# Designing a minibinder for the bifunctional folate synthesis protein of Microbacteriaceae

Target: MNDRIVLTGVRAFGRHGVLPEEREAGQEFVADLELTLDLGVAAATDRVAATVHYGELAERVVAEIAGEPVDLIETLAQRIADAALEHDLVERVVVTVHKPSAPIPVPFADVAVRLERARSRPAEHVVVALGTNLGDRATTLAHAVAALRRLPGLEVDAVSGVHETVAVTLAGPDPDRPRYGNQVVVGRTDLPPHALLDALLRIERAFGRVRTERWGDRTLDLDLVAQGDRVLEEPELVLPHPRAHERDFVLRPWLEAEPDAVLPGRGRVRHLLAALEGS

Starting binder: MEEYVEYLVFQLVKSLAKQGLTEEEFEKNLKEILEEFLEILEEEGIPVPEDDVEEIIDSMRRSYRYLKRYYE

The two are predicted to dock like this:
Amino acid sequence: MNDRIVLTGVRAFGRHGVLPEEREAGQEFVADLELTLDLGVAAATDRVAATVHYGELAERVVAEIAGEPVDLIETLAQRIADAALEHDLVERVVVTVHKPSAPIPVPFADVAVRLERARSRPAEHVVVALGTNLGDRATTLAHAVAALRRLPGLEVDAVSGVHETVAVTLAGPDPDRPRYGNQVVVGRTDLPPHALLDALLRIERAFGRVRTERWGDRTLDLDLVAQGDRVLEEPELVLPHPRAHERDFVLRPWLEAEPDAVLPGRGRVRHLLAALEGS
Amino acid sequence: MEEYVEYLVFQLVKSLAKQGLTEEEFEKNLKEILEEFLEILEEEGIPVPEDDVEEIIDSMRRSYRYLKRYYE
Repeated sequence: MNDRIVLTGVRAFGRHGVLPEEREAGQEFVADLELTLDLGVAAATDRVAATVHYGELAERVVAEIAGEPVDLIETLAQRIADAALEHDLVERVVVTVHKPSAPIPVPFADVAVRLERARSRPAEHVVVALGTNLGDRATTLAHAVAALRRLPGLEVDAVSGVHETVAVTLAGPDPDRPRYGNQVVVGRTDLPPHALLDALLRIERAFGRVRTERWGDRTLDLDLVAQGDRVLEEPELVLPHPRAHERDFVLRPWLEAEPDAVLPGRGRVRHLLAALEGS
Repeated sequence: MEEYVEYLVFQLVKSLAKQGLTEEEFEKNLKEILEEFLEILEEEGIPVPEDDVEEIIDSMRRSYRYLKRYYE
């Protein structure tokens, strides 16, 4: 990924430096930031939530420069980098802090510190639901699980068995419709949610395009059910999955793979499944 | 427009993109696709005010532009 947001020339007064006159009088500092992130979602959807609000970031940078003084502009640059990385979309930042009025006893134009920081994420619990209603369902699901096991940044901890269900219509169960095969994968990931969604979409694509009718049946669906305690409500991704608590074909294999499973915001999976079976 | 409605739009458009619907076919059949979506909302019991229809169409277009990068 090479997409960047570039914020150049953010100026503010600060009192950073080791000398007493720097602390007393202050001076102007200038910061430049280069943020690395995926801009594809924002570009496709025109949604502010899918990118970094660079005006708010600029105000935060001013606050860091004008805030509590430090001895070294290296430390100031690190604080600015930390502020940029608070935004979950940012994978990497390059910060340059300029100190053009530094008290250097020779002629010069500028002195700056440039540092680069990359996001480091702790691994999060993750639940992926798999479903297919066409072809050899068990083979299709096995290949999808193999693709998940090969995915960098995802570690698979448990895989449920394949659960087959009869299609259910408004008139009740309909055994003449294709049956569904469902499976759940439980694991850990250090990928952000949209990066994981991207990977799941690419796996779905890899199982080919089947054009039998204009709006024909699906061959494979991969759904992100939960990732840590995250709550997202975006058109392309809702976390936790908005229907999982109503779906025995998700809850049952999930409980099999993870007996103590909890659906964030909804409770224990065993209780959710029991409620569905009792109604 | 409700966020859940936008989610459902995304799911419908995702299904169409997975089946190989091109951008030209999507735009050519937009009225029919919209009618199918409105039936889905009726089955879900979700009311749709008439003034939300343009927002639904815009959501479909955004969803398709997002998804076509996966389904060349």

All structures and binding changes here come from computer prediction, not measurement.

## 1. p.Phe10Asn

The binder's Phe10, in helix 1, rests against target Pro235 and Glu236. True or false: p.Phe10Asn changes binding very little.

False; predicted binding deteriorates sharply, and the starting design remains the running best. No reliable pose emerges, suggesting that a small amide cannot replace the ring's broad nonpolar surface.

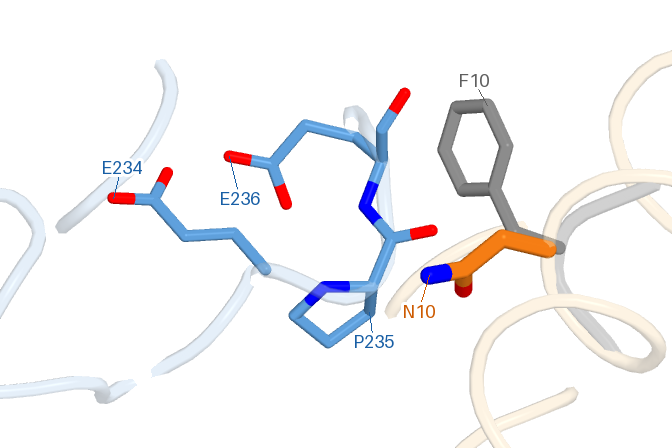
The p.Phe10Asn variant overlaid on the earlier pose near Pro235 and Glu236, with the old side chain gray, the new orange and target residues blue. Each close-up shows one of several predicted models, with close polar atoms joined by dashes; the text follows the consensus of the predictions, so the two can differ.

## 2. p.Tyr7Trp + p.Glu43Ala

Binder Tyr7 lies against target Val238 and Pro242 and hydrogen-bonds to His241; Glu43 has no stable contact. Would p.Tyr7Trp + p.Glu43Ala disrupt binding?

No, the pair enhances predicted binding and becomes the running best. Trp7 spans Val238, His241, Pro242 and Arg243, while Ala43 just grazes Ala171. The larger ring plausibly helps, though neither substitution is tested alone.

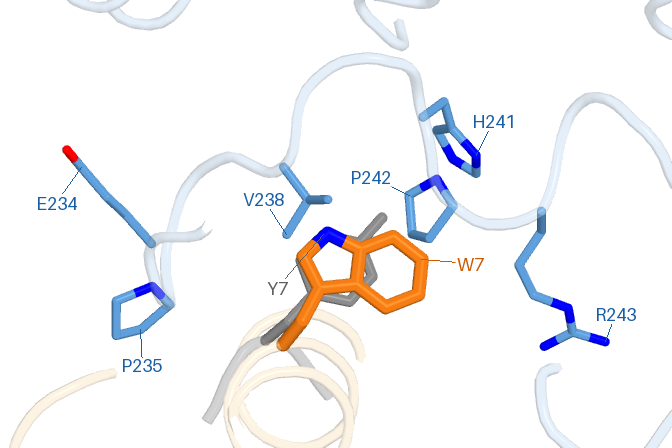
p.Tyr7Trp beside Val238, His241, Pro242 and Arg243.

## 3. p.Gln19Asp + p.Tyr66Lys

Binder Gln19 touches target Trp215 and hydrogen-bonds to Gly216's backbone; Tyr66, in helix 3, covers Val41, Thr45 and Glu236. Does p.Gln19Asp + p.Tyr66Lys improve complementarity?

No, modelled binding worsens greatly, so both are dropped. Asp19 makes only glancing contacts, and Lys66 forms a salt bridge with Glu236. One ion pair probably cannot repay the packing lost at both positions.

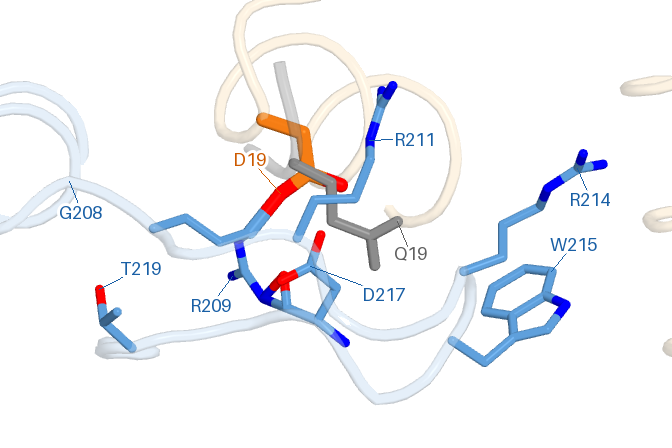
p.Gln19Asp near Arg209, Arg211, Arg214, Trp215 and Asp217.

## 4. p.Leu21Phe + p.Ile33Tyr

The binder's loop residue Leu21 and helix 2 residue Ile33 both touch target Trp215. Does binding get worse or better with p.Leu21Phe + p.Ile33Tyr?

Most likely neither, by prediction, and the running best stands. Neither new ring holds a contact, and Gln19 also stops leaning on Trp215, so these contacts may contribute little.

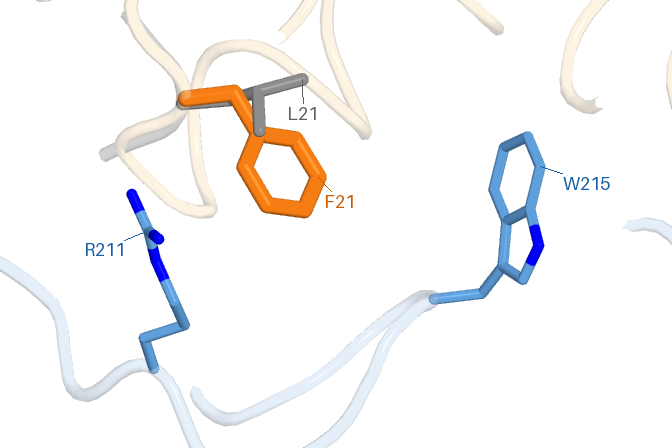
p.Leu21Phe near Arg211 and Trp215.

## 5. p.Glu3Pro + p.Leu8Phe

Binder Glu3 sits near the like-charged target Glu233, and Leu8 brushes Leu170. Should p.Glu3Pro + p.Leu8Phe be avoided?

No, the pair boosts predicted binding and is carried forward. Pro3 nestles against Glu233, Phe8 skims Arg243, and Trp7 now reaches Leu237. Relief of charge repulsion is a likely contributor, and proline is often tolerated in a helix's first turn, but the two effects cannot be separated.

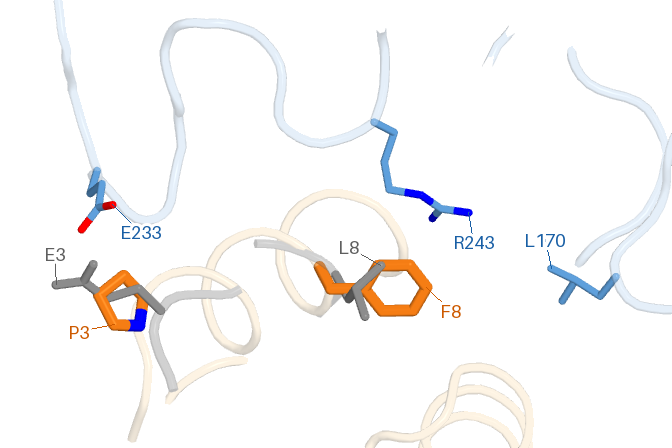
p.Glu3Pro + p.Leu8Phe with Leu170, Glu233 and Arg243.

## 6. p.Glu6Leu

Binder Glu6 lies against target Pro235. True or false: compared with the running best, p.Glu6Leu changes binding very little.

False; computed binding deteriorates severely, and Glu6 stays. Leu6 still touches Pro235, and Phe8 gains contact with Leu170, so the contacts leave the drop unexplained.

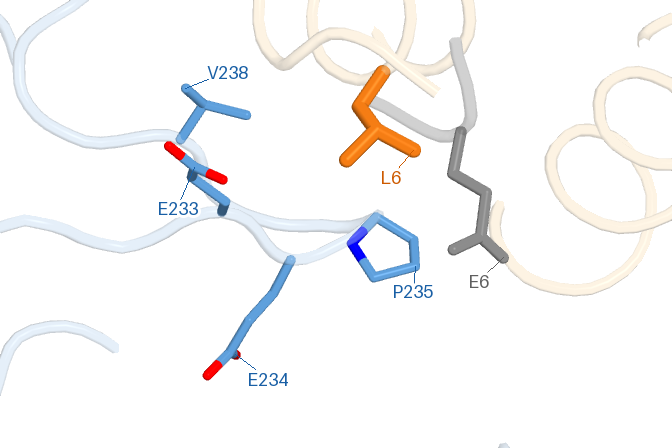
p.Glu6Leu near Glu233, Pro235 and Val238.

## 7. p.Leu21Met + p.Glu44Gln

Binder Leu21 now only grazes target Arg211, while Glu44, in helix 2, forms a salt bridge with Arg243. Would p.Leu21Met + p.Glu44Gln disrupt binding?

No, predicted binding looks undisturbed, though neither substitution is kept. Met21 finds no lasting partner, and Gln44 hydrogen-bonds to Leu170's backbone, perhaps offsetting the lost salt bridge.

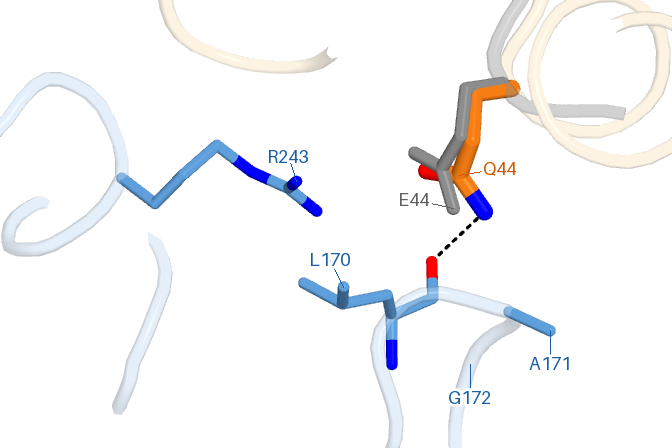
p.Glu44Gln near Leu170, Ala171 and Arg243.

## 8. p.Ser15Asp + p.Tyr70Phe

Binder Ser15 brushes target Trp215. Tyr70 lies across Asp198, Leu201 and Arg202, hydrogen-bonding to Asp198 and, through its own backbone, to Arg205. Does p.Ser15Asp + p.Tyr70Phe improve complementarity?

No, modelled binding worsens, and the pair is discarded. Asp15 meets Trp215 and pairs with Arg218 but approaches the like-charged Asp221. Phe70 keeps its packing and loses both hydrogen bonds, although binder Tyr66 picks up Asp198. Repulsion or the missing hydroxyl could be responsible.

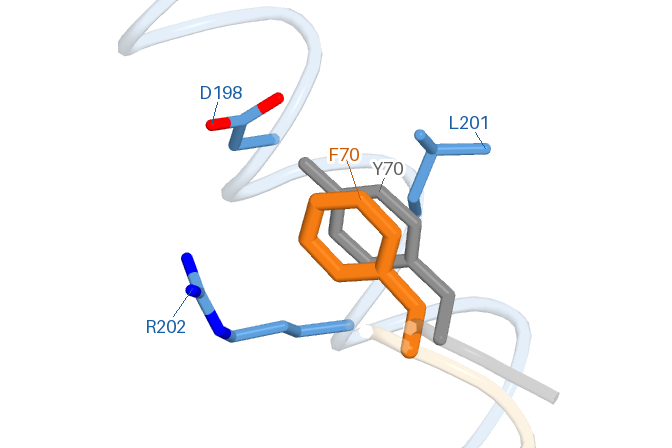
p.Tyr70Phe beside Asp198, Leu201 and Arg202.

## 9. p.Trp7Tyr + p.Leu12Phe

Binder Trp7 covers target Leu237, Val238, His241, Pro242 and Arg243; Leu12 touches Trp215. Does binding get worse or better with p.Trp7Tyr + p.Leu12Phe?

Worse, most likely, according to the model, so the running best holds. Tyr7 regains its hydrogen bond to His241 but leaves Arg243, and binder Tyr4 no longer rests against Pro242 and Arg243. Phe12 meets Trp215 and Gly216. This fits variant 2 in suggesting a preference for tryptophan, though Phe12 may share the blame.

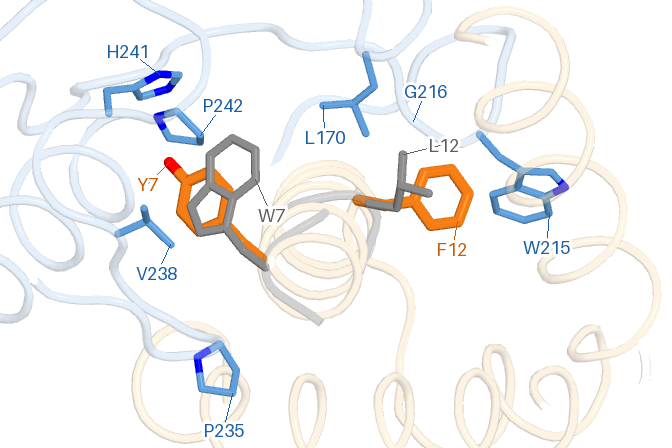
p.Trp7Tyr + p.Leu12Phe near Trp215, Gly216, Val238, His241 and Pro242.

## 10. p.Phe37Leu + p.Tyr70His

Binder Phe37, in helix 2, touches target Trp215, while Tyr70 contacts Asp198, Leu201, Arg202 and Arg205. Should p.Phe37Leu + p.Tyr70His be avoided?

Yes, predicted binding drops steeply, and both are rejected. Leu37 loses touch with the target. His70 still hydrogen-bonds to Asp198 but gives up Arg202 and Arg205. Smaller side chains may simply fill less space at both sites.

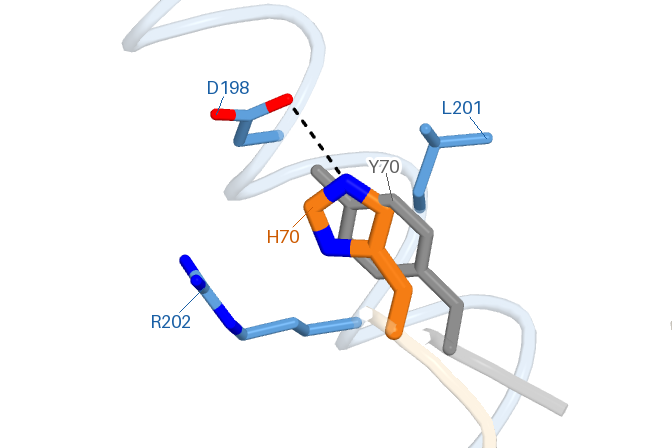
p.Tyr70His beside Asp198, Leu201 and Arg202.

## 11. p.Tyr71Phe

Binder Tyr71, near the end of helix 3, hydrogen-bonds to target Glu204 and leans on Arg205. True or false: p.Tyr71Phe changes binding very little.

False; predicted binding improves, giving a new running best. Phe71 settles against Leu201, Glu204 and Arg205. Without the hydroxyl, the ring apparently sits better on leucine and the nonpolar stems of the charged residues.

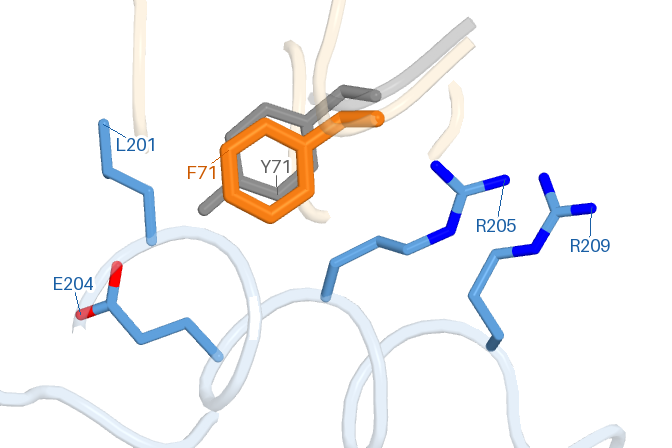
p.Tyr71Phe beside Leu201, Glu204 and Arg205.

## 12. p.Gln11Lys

Binder Gln11 makes only light contact with target Asp223 and Glu236. Would p.Gln11Lys disrupt binding?

Yes, computed binding weakens, so Gln11 stays. Lys11 forms a salt bridge with Asp223, and the contacts show no clear defect. Stripping water from the charges may cost more than pairing them returns.

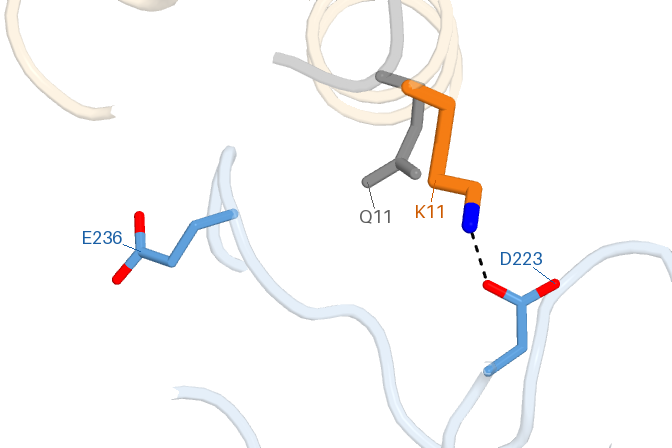
p.Gln11Lys near Asp223 and Glu236.

## 13. p.Tyr4Ser + p.Tyr70Phe

Binder Tyr4 rests against target Pro242 and Arg243, hydrogen-bonding to the latter; Tyr70 has its hydrogen bond to Asp198. Does p.Tyr4Ser + p.Tyr70Phe improve complementarity?

No, predicted binding worsens, and neither is retained. Ser4 holds no contact. Phe70 preserves the packing and the backbone bond to Arg205, while binder Tyr66 again takes over Asp198. Either Tyr4's ring or Tyr70's hydroxyl may be missed.

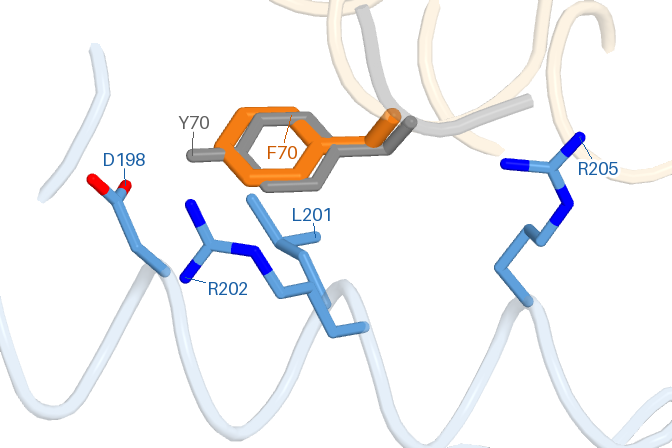
p.Tyr70Phe with Asp198, Leu201, Arg202 and Arg205.

## 14. p.Ile40Phe + p.Phe71Ser

Binder Ile40 touches target Leu170, and Phe71 covers Leu201, Glu204 and Arg205. Does binding get worse or better with p.Ile40Phe + p.Phe71Ser?

Much worse, the model predicts, so both are dropped. Phe40 still meets Leu170, Ser71 offers only a hydrogen bond to Arg205, and binder Tyr4 shifts away from Arg243. Losing the ring at 71 is a plausible cause, though crowding by Phe40 cannot be excluded.

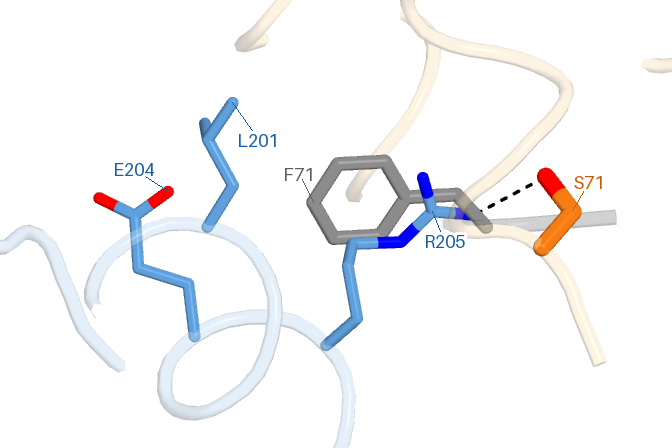
p.Phe71Ser beside Leu201, Glu204 and Arg205.

## What the target wants from a binder

Variant 11 is the overall best, carrying p.Glu3Pro + p.Tyr7Trp + p.Leu8Phe + p.Glu43Ala + p.Tyr71Phe. Its interface is modelled with confidence, and its predicted binding far exceeds the starting design's.

Final binder: MEPYVEWFVFQLVKSLAKQGLTEEEFEKNLKEILEEFLEILEAEGIPVPEDDVEEIIDSMRRSYRYLKRYFE

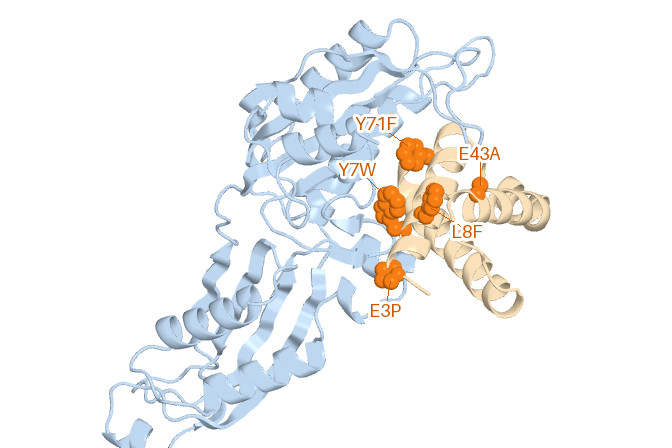
The final complex, with the target pale blue, the binder pale orange and the substituted side chains as orange spheres.

The predictions favor aromatic side chains on two binder helices. In helix 1, Tyr4, Trp7 and Phe10 cover the target's stretch from Pro235 to Arg243, with Glu6 alongside. In helix 3, Tyr66 meets Val41, Ala44 and Glu236, while Tyr70 and Phe71 cover the target helix from Asp198 to Arg205. Phenylalanine beats tyrosine at 71, whereas every variant replacing Tyr70 fares worse, always with a second substitution present.

Binder Lys14 and Lys18, never varied, pair with target Glu204, and Lys18 also with Asp221. In helix 2, Ile40 and Glu44 meet target Leu170, and position 44 appears to tolerate glutamine.

The predictions argue against small or charged replacements for the interface rings, leucine at 6, lysine at 11 and, more tentatively, an acidic residue facing target Glu233. A new salt bridge or hydrogen bond is no guarantee of better predicted binding, especially when it costs packing.